A binder for this site on an Imm26 family immunity protein from Pectobacteriaceae has to grip a surface made mostly of loops. Nonpolar side chains lie among charged groups and exposed backbone, so the problem is to cover the greasy parts without leaving polar atoms buried and unpaired.

Target sequence: MVNEISVVKMDVSKKPKRPIKGDVFYFKTNKNEYLYGQVVLADLAVGPFKNTLLICIFDKKTMELQGEVSSNGCEFLVPPIITDESCWKNGYFFYLGNESFDEDVLDDFLFVNPLNNRAYDLSGNLYEGSREGKVVGERALCYFENVIKIIECKLNERFMPN

Starting design, a 72-residue minibinder: MRDIAELIRRFDRENFPEEEVRRRVREAFASIKDREEFIEIARKGIAEMKEDGSKYDAKVQDVRIERADELQ

The predicted pose of the binder on its target:
Amino acid sequence: MVNEISVVKMDVSKKPKRPIKGDVFYFKTNKNEYLYGQVVLADLAVGPFKNTLLICIFDKKTMELQGEVSSNGCEFLVPPIITDESCWKNGYFFYLGNESFDEDVLDDFLFVNPLNNRAYDLSGNLYEGSREGKVVGERALCYFENVIKIIECKLNERFMPN
Amino acid sequence: MRDIAELIRRFDRENFPEEEVRRRVREAFASIKDREEFIEIARKGIAEMKEDGSKYDAKVQDVRIERADELQ
């Protein structure tokens, strides 16, 4: 039987601080691998929600926790995710540091409403151009259950080739 | 409809299909034409549903975002 990859929930002995722009975080799998992400915005407004987080998860795994992780040259594991602080509060994401990042990459982000397939830029403006060459995420507020499911689904794709 | 929390409590009790919940919530929101009014109503509903722990919370949130975008 092949064990599925899962993201480990760890004990949170202190209430985590609310993440801020630039925060780099890590999470761990049941295979003892570490993965990393970054909070690229912490004040994003989506519909009735204010101050949501935009996160990027990097397509990089290490067997040991790295003390410093740069976003430079890293591809994304999954499309950018709009979320809240629940992954930290529930023991999935952990603060690693704070790093600058190339904000020009944000110009290529689009977010598609899952109910009507309309695309919006980060400012919330309807985007009607070609999506080719864009980084396309979902225009939804994802709580930790869905964030973790998105990550786990991607990591497990390697066990389910065509 | 201006307050959907009671409607959602009924759906939770009756275990309504998620697509039907989405459809009915869209109908309830359709009568609210002013974006600022809708945002205020939505924020109240978000707080109420968080306290209730509804299994439909994510689906209703998607519809709230959709409606807010339509009213821009």
């Amino acid at each position: 039987m092949v064990n599925e990859i899962s993201v480990v929930k760890m004990d949170v002995s202190k209430k985590p601080k609310r993440p801020i722009k630039g925060d780099v975080f890590y999470f761990k799998t049941n295979k003892n691998e570490y993965l990393y992400g970054q909070v690229v915005l912490a004040d994003l407004a989506v519909g009735p929600f204010k101050n949501t987080l935009l996160i990027c998860i990097f397509d990089k795994k290490t067997m040991e926790l790295q003390g410093e992780v740069s976003s430079n040259g890293c591809e994304f594991l999954v499309p950018p995710i709009i979320t809240d602080e629940s992954c930290w509060k529930n023991g999935y994401f952990f603060y690693l540091g704070n790093e600058s990042f190339d904000e020009d990459v944000l110009d290529d982000f689009l977010f598609v409403n899952p109910l009507n397939n309309r695309a919006y830029d980060l400012s919330g403006n309807l985007y009607e151009g070609s999506r080719e060459g864009k980084v396309v995420g979902e225009r939804a507020l994802c709580y930790f259950e869905n964030v973790i499911k998105i990550i786990e689904c991607k990591l497990n794709e390697r066990f389910m080739p065509n | 409809m201006r307050d959907i929390a009671e409607l959602i409590r009924r759906f939770d009790r009756e275990n309504f299909p998620e697509e039907e919940v989405r459809r009915r919530v869209r109908e309830a929101f359709a009568s609210i034409k002013d974006r600022e009014e809708f945002i205020e109503i939505a924020r109240k509903g978000i707080a109420e549903m968080k306290e209730d722990g509804s299994k439909y919370d994510a689906k209703v949130q998607d519809v709230r975002i959709e409606r807010a975008d339509e009213l821009q």

All structures and outcomes here are computed, and none is measured experimentally.

## Trial 1: Q61A and D69N

On binder helix 4, Q61 rests against target F49 and hydrogen-bonds to Y143, while D69 touches target Y120 and forms a salt bridge with R139. With Q61A and D69N, the binder's predicted hold loosens sharply, and no reliable pose emerges. Shortening the glutamine and neutralizing the aspartate could each contribute. The starting design remains the current lead.

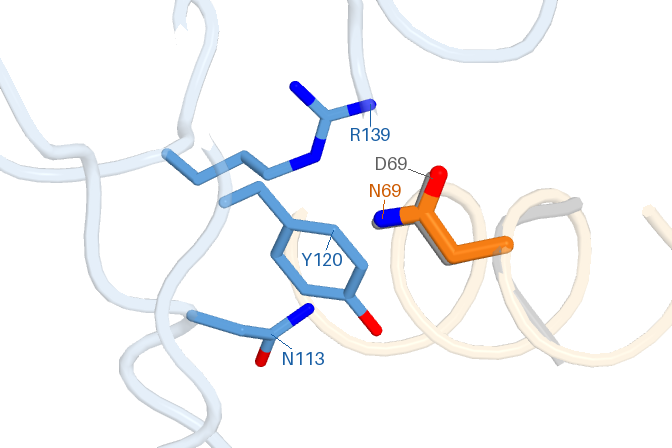
D69N overlaid on the earlier pose near target N113, Y120 and R139, with the old side chain gray, the new one orange and target residues blue. Dashes in these pictures mark polar contacts in a single prediction; the text counts only contacts that most of the models share.

## Trial 2: E40R and D62Y

Binder E40, on helix 3, has no lasting target contact, and D62, on helix 4, touches target L115. The call on E40R with D62Y: better predicted binding, and this becomes the current lead.

Y62 lies against target P114, L115, E138 and A140, hydrogen-bonds to E138, and makes a backbone hydrogen bond with N113. Binder Q61 trades its hydrogen bond to target Y143 for one to the L141 backbone. A ring probably suits this largely nonpolar patch better than a carboxylate. R40 still has no steady partner, though its effect is not separated out.

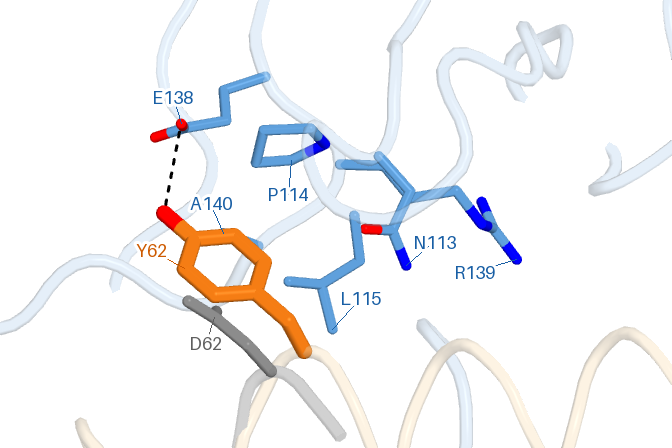
D62Y among target N113, P114, L115, E138 and A140.

## Trial 3: R35Y and Y62T

Binder R35, on helix 3, only grazes target G47, while Y62 covers the patch around target P114. With R35Y and Y62T applied, binding is presumably much reduced, and the complex cannot be modelled with confidence. Threonine may cover too little of the patch, but R35Y could also be responsible.

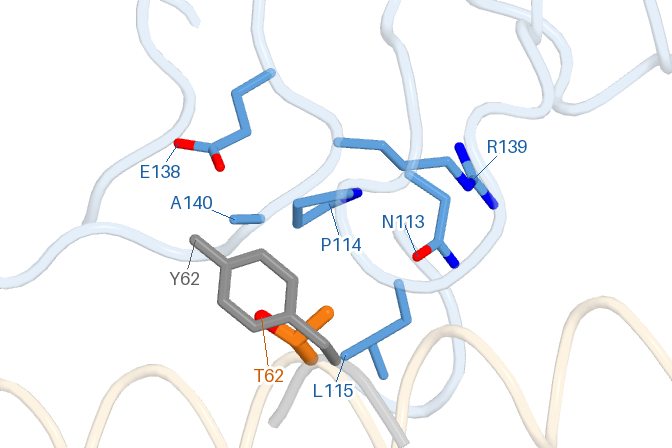
Y62T beside target P114, L115, E138 and A140.

## Trial 4: I39W, A42L and R64Y

Binder I39 and A42 on helix 3 and R64 on helix 4 all meet target P48. The way I read the prediction, this set is a large loss for binding. No dependable pose results, perhaps because the added bulk crowds the proline's loop.

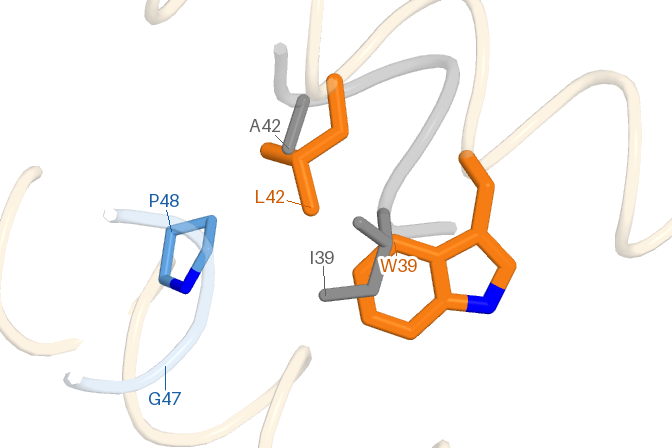
I39W and A42L next to target G47 and P48.

## Trial 5: S54N, Q61A and E66D

Binder S54 sits in a loop without a steady target partner. Q61 contacts target F49 and L141, and E66, on helix 4, brushes target N113, L115 and N116. The short version for these substitutions: likely much worse binding, with no trustworthy pose. Q61A is shared with trial 1, which casts suspicion on it without isolating it.

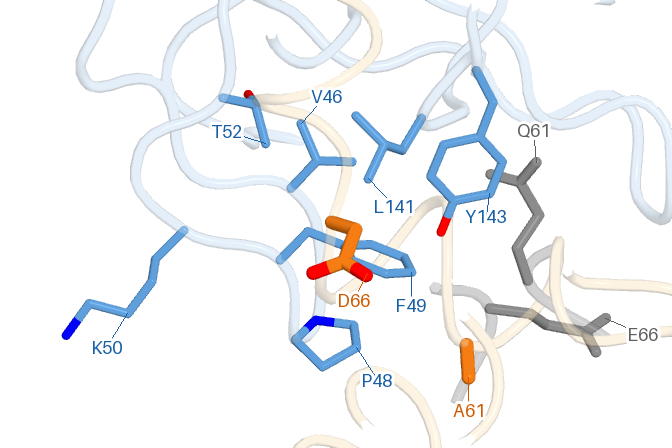
Q61A and E66D overlaid on the earlier pose, with target F49, L141 and Y143.

## Trial 6: I46V, Y62D and A68V

Binder I46, on helix 3, touches target P48 and F49. On helix 4, Y62 covers the target's P114 patch and A68 sits against target G47. With these substitutions, the modelled hold loosens greatly, leaving the binder's placement uncertain. Returning to aspartate probably gives up nonpolar contact, and valine may fit poorly against the glycine.

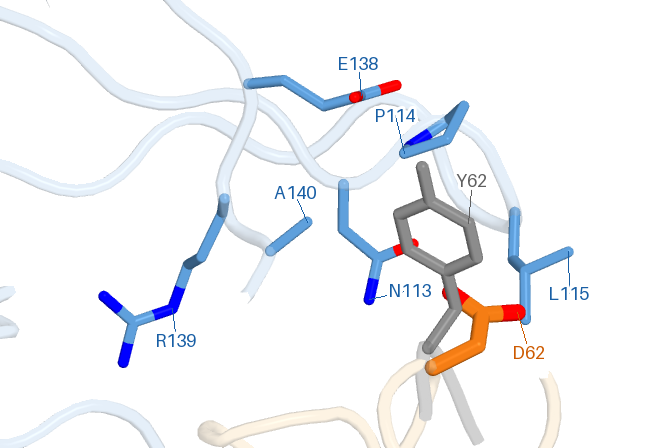
Y62D overlaid on the earlier pose near target P114, L115 and E138.

## Trial 7: R22V

Binder R22, on helix 2, leans on target L115. The call on R22V: far better predicted binding, making this the current lead.

V22 keeps that contact, binder V63 joins it at target L115, and binder E66 gains a hydrogen bond to target N116, although some contacts elsewhere drop away. A compact nonpolar side chain plausibly suits the leucine better than a long, charged one.

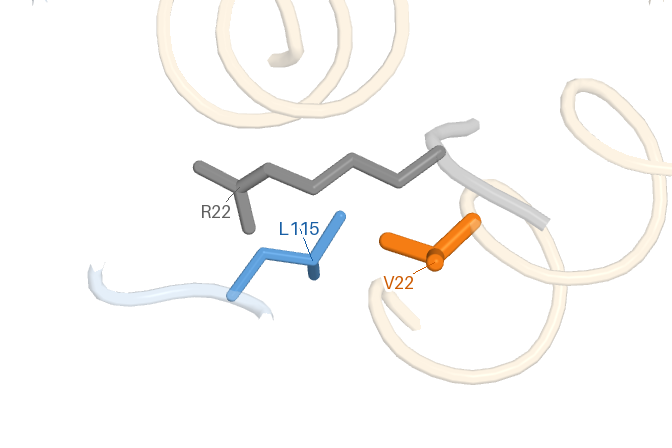
R22V beside target L115.

## Trial 8: A42G and R64K

Binder A42 and R64 both rest on target P48. With A42G and R64K applied, binding is presumably reduced. G42 merely skims target F49, and K64 also shifts to F49. Lost cover on the proline may explain this, as may glycine's tendency to destabilize helices.

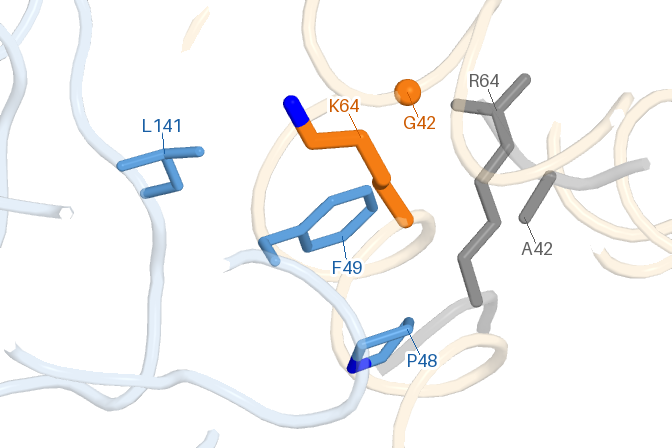
R64K and A42G with target P48, F49 and L141.

## Trial 9: I46A, Q61M and V63L

Binder I46 touches target P48 and F49, Q61 meets target F49 and L141, and V63, on helix 4, touches target L115. As I see it, this set is a predicted gain for binding, and it becomes the current lead.

M61 spreads across target F49, A140, L141 and Y143, while A46 keeps target F49 and L63 keeps target L115. The binder's K50 gains a salt bridge to target D84 and contact with Y143. Flexible, nonpolar methionine seems well matched to this hydrophobic cluster, but the credit belongs to the set.

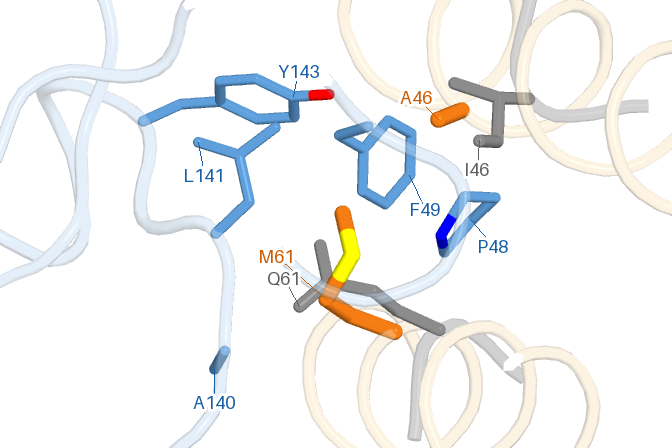
Q61M and I46A among target P48, F49, A140, L141 and Y143.

## Trial 10: I65Y

Binder I65, on helix 4, nestles among target V46, G47, F49, R139 and A140. The short version for I65Y: likely far worse binding. No convincing pose remains, suggesting that this enclosed spot cannot take a longer ring with a polar tip.

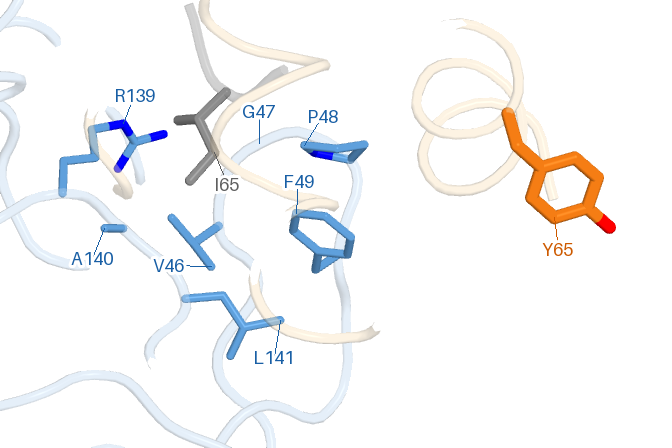
I65Y overlaid on the earlier pose amid target V46, G47, F49, R139 and A140.

## Trial 11: R26P

Binder R26, on helix 2, makes only glancing contact with target L115. With R26P, the computed hold loosens drastically, and no clear pose is found. So light a contact hardly explains that. More likely, proline, which lacks a backbone NH, disrupts the helix.

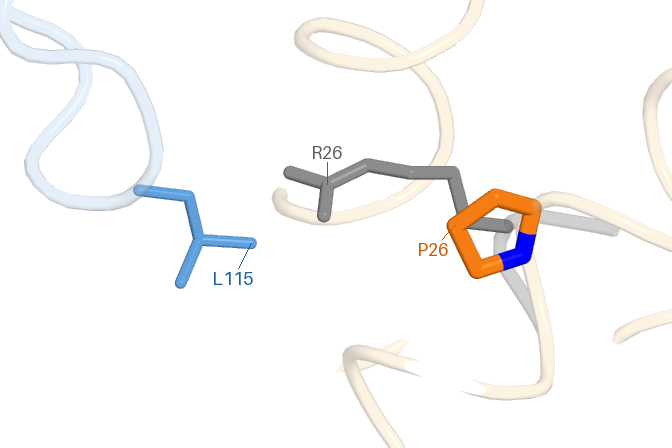
R26P overlaid on the earlier pose near target L115.

## Trial 12: R64E and E66F

Binder R64 now just brushes target P48 and F49, and E66 hydrogen-bonds to target N116. The call on R64E with E66F: far worse predicted binding, without a reliable pose. Phenylalanine cannot keep that hydrogen bond, and the charge reversal may add a cost of its own.

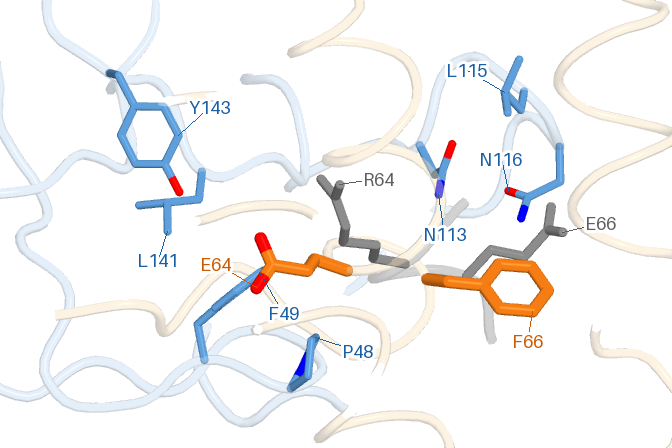
E66F and R64E overlaid on the earlier pose, with target P48, F49, L115 and N116.

## Trial 13: A42Y, Y62Q and A68H

Binder A42 touches target P48, A68 touches target G47 and P48, and Y62 occupies the target's P114 patch. With these substitutions applied, binding is presumably much reduced.

Q62 still reaches the patch, hydrogen-bonding to target N113 and the R139 backbone, and H68 keeps the alanine's partners. However, Y42 has no steady contact, and binder I39 and R43 lose their grip on target P48. Larger replacements for the alanines may push helix 3 away.

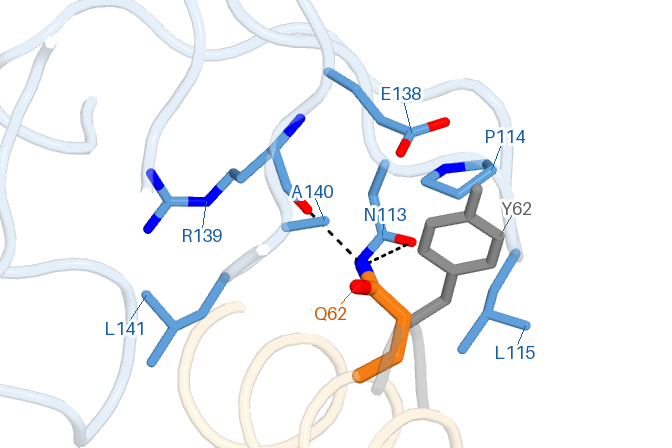
Y62Q among target N113, P114, L115, R139 and A140.

## Trial 14: Y62I

Binder Y62 covers target P114, L115 and A140, with hydrogen bonds to N113 and E138. The way I see it, Y62I is a non-event for predicted binding, so the current lead keeps tyrosine.

I62 retains the nonpolar contacts without those hydrogen bonds, while binder R26 and E66 gain bonds to the target's L115 backbone and N113, respectively. Covering the patch may be what matters most, or the new bonds may compensate.

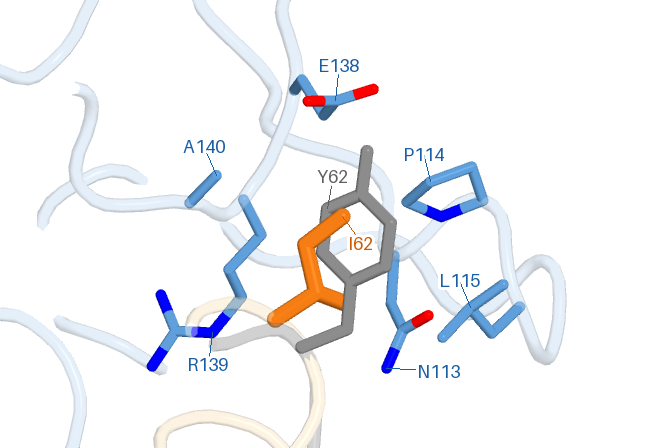
Y62I beside target P114, L115, E138 and A140.

## Trial 15: L63R

Binder L63 lies against target L115. The short version for L63R: likely far worse binding, with no well-defined pose. Echoing trial 7, a long, charged side chain seems a poor neighbor for this leucine.

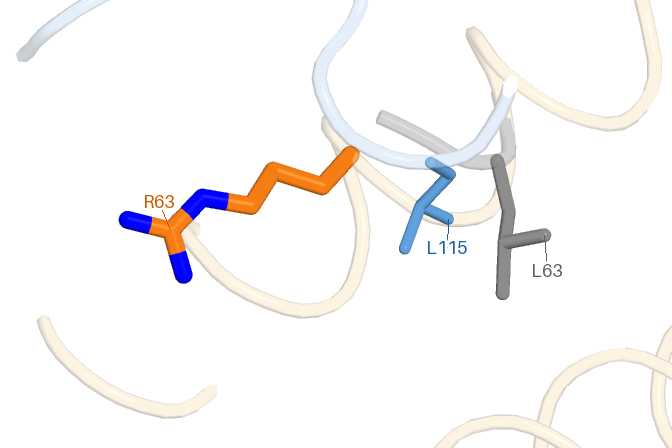
L63R overlaid on the earlier pose next to target L115.

## Trial 16: K50F and E66S

Binder K50, on helix 3, pairs with target D84 and touches Y143, while E66 bonds to target N116. With K50F and E66S, the expected hold loosens severely, and the pose is unresolved. Phenylalanine cannot form the salt bridge, and serine may be too short to reach the asparagine, so either could be at fault.

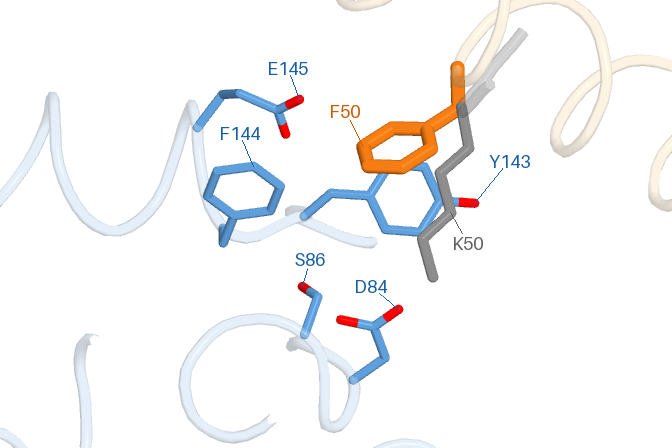
K50F overlaid on the earlier pose near target D84, S86 and Y143.

## What the predictions favor

The best design comes from trial 9 and carries R22V, E40R, I46A, Q61M, D62Y and V63L. It is predicted to bind far better than the start, with a confidently modelled interface.

Final sequence: MRDIAELIRRFDRENFPEEEVVRRVREAFASIKDREEFIRIARKGAAEMKEDGSKYDAKVMYLRIERADELQ

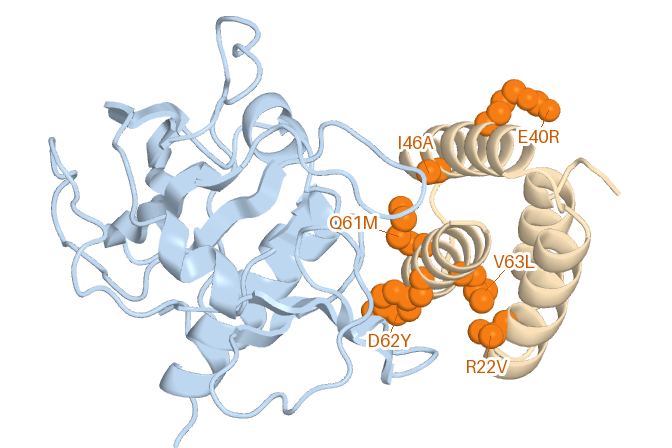
The whole final complex, with the target pale blue, the binder pale orange and side chains that differ from the start as orange spheres.

The predictions favor a nonpolar core on binder helix 4: methionine at 61 against target F49 and Y143, tyrosine or isoleucine at 62 over target P114 and A140, and isoleucine at 65 between the target's loops. Near target L115, they prefer aliphatic residues to arginine at binder positions 22 and 63. Around target G47 to F49, the best design uses I39, R43 and small alanines at 42, 46 and 68. At the polar rim, binder K50, E66 and D69 pair with target D84, N116 and R139, respectively. Support for M61, the alanines and the rim comes only from combined substitutions.

The clearest things to avoid are tyrosine at binder position 65, arginine beside target L115 and proline within helix 2. More tentatively, the predictions also argue against crowding target P48 or stripping away the polar partners at the rim.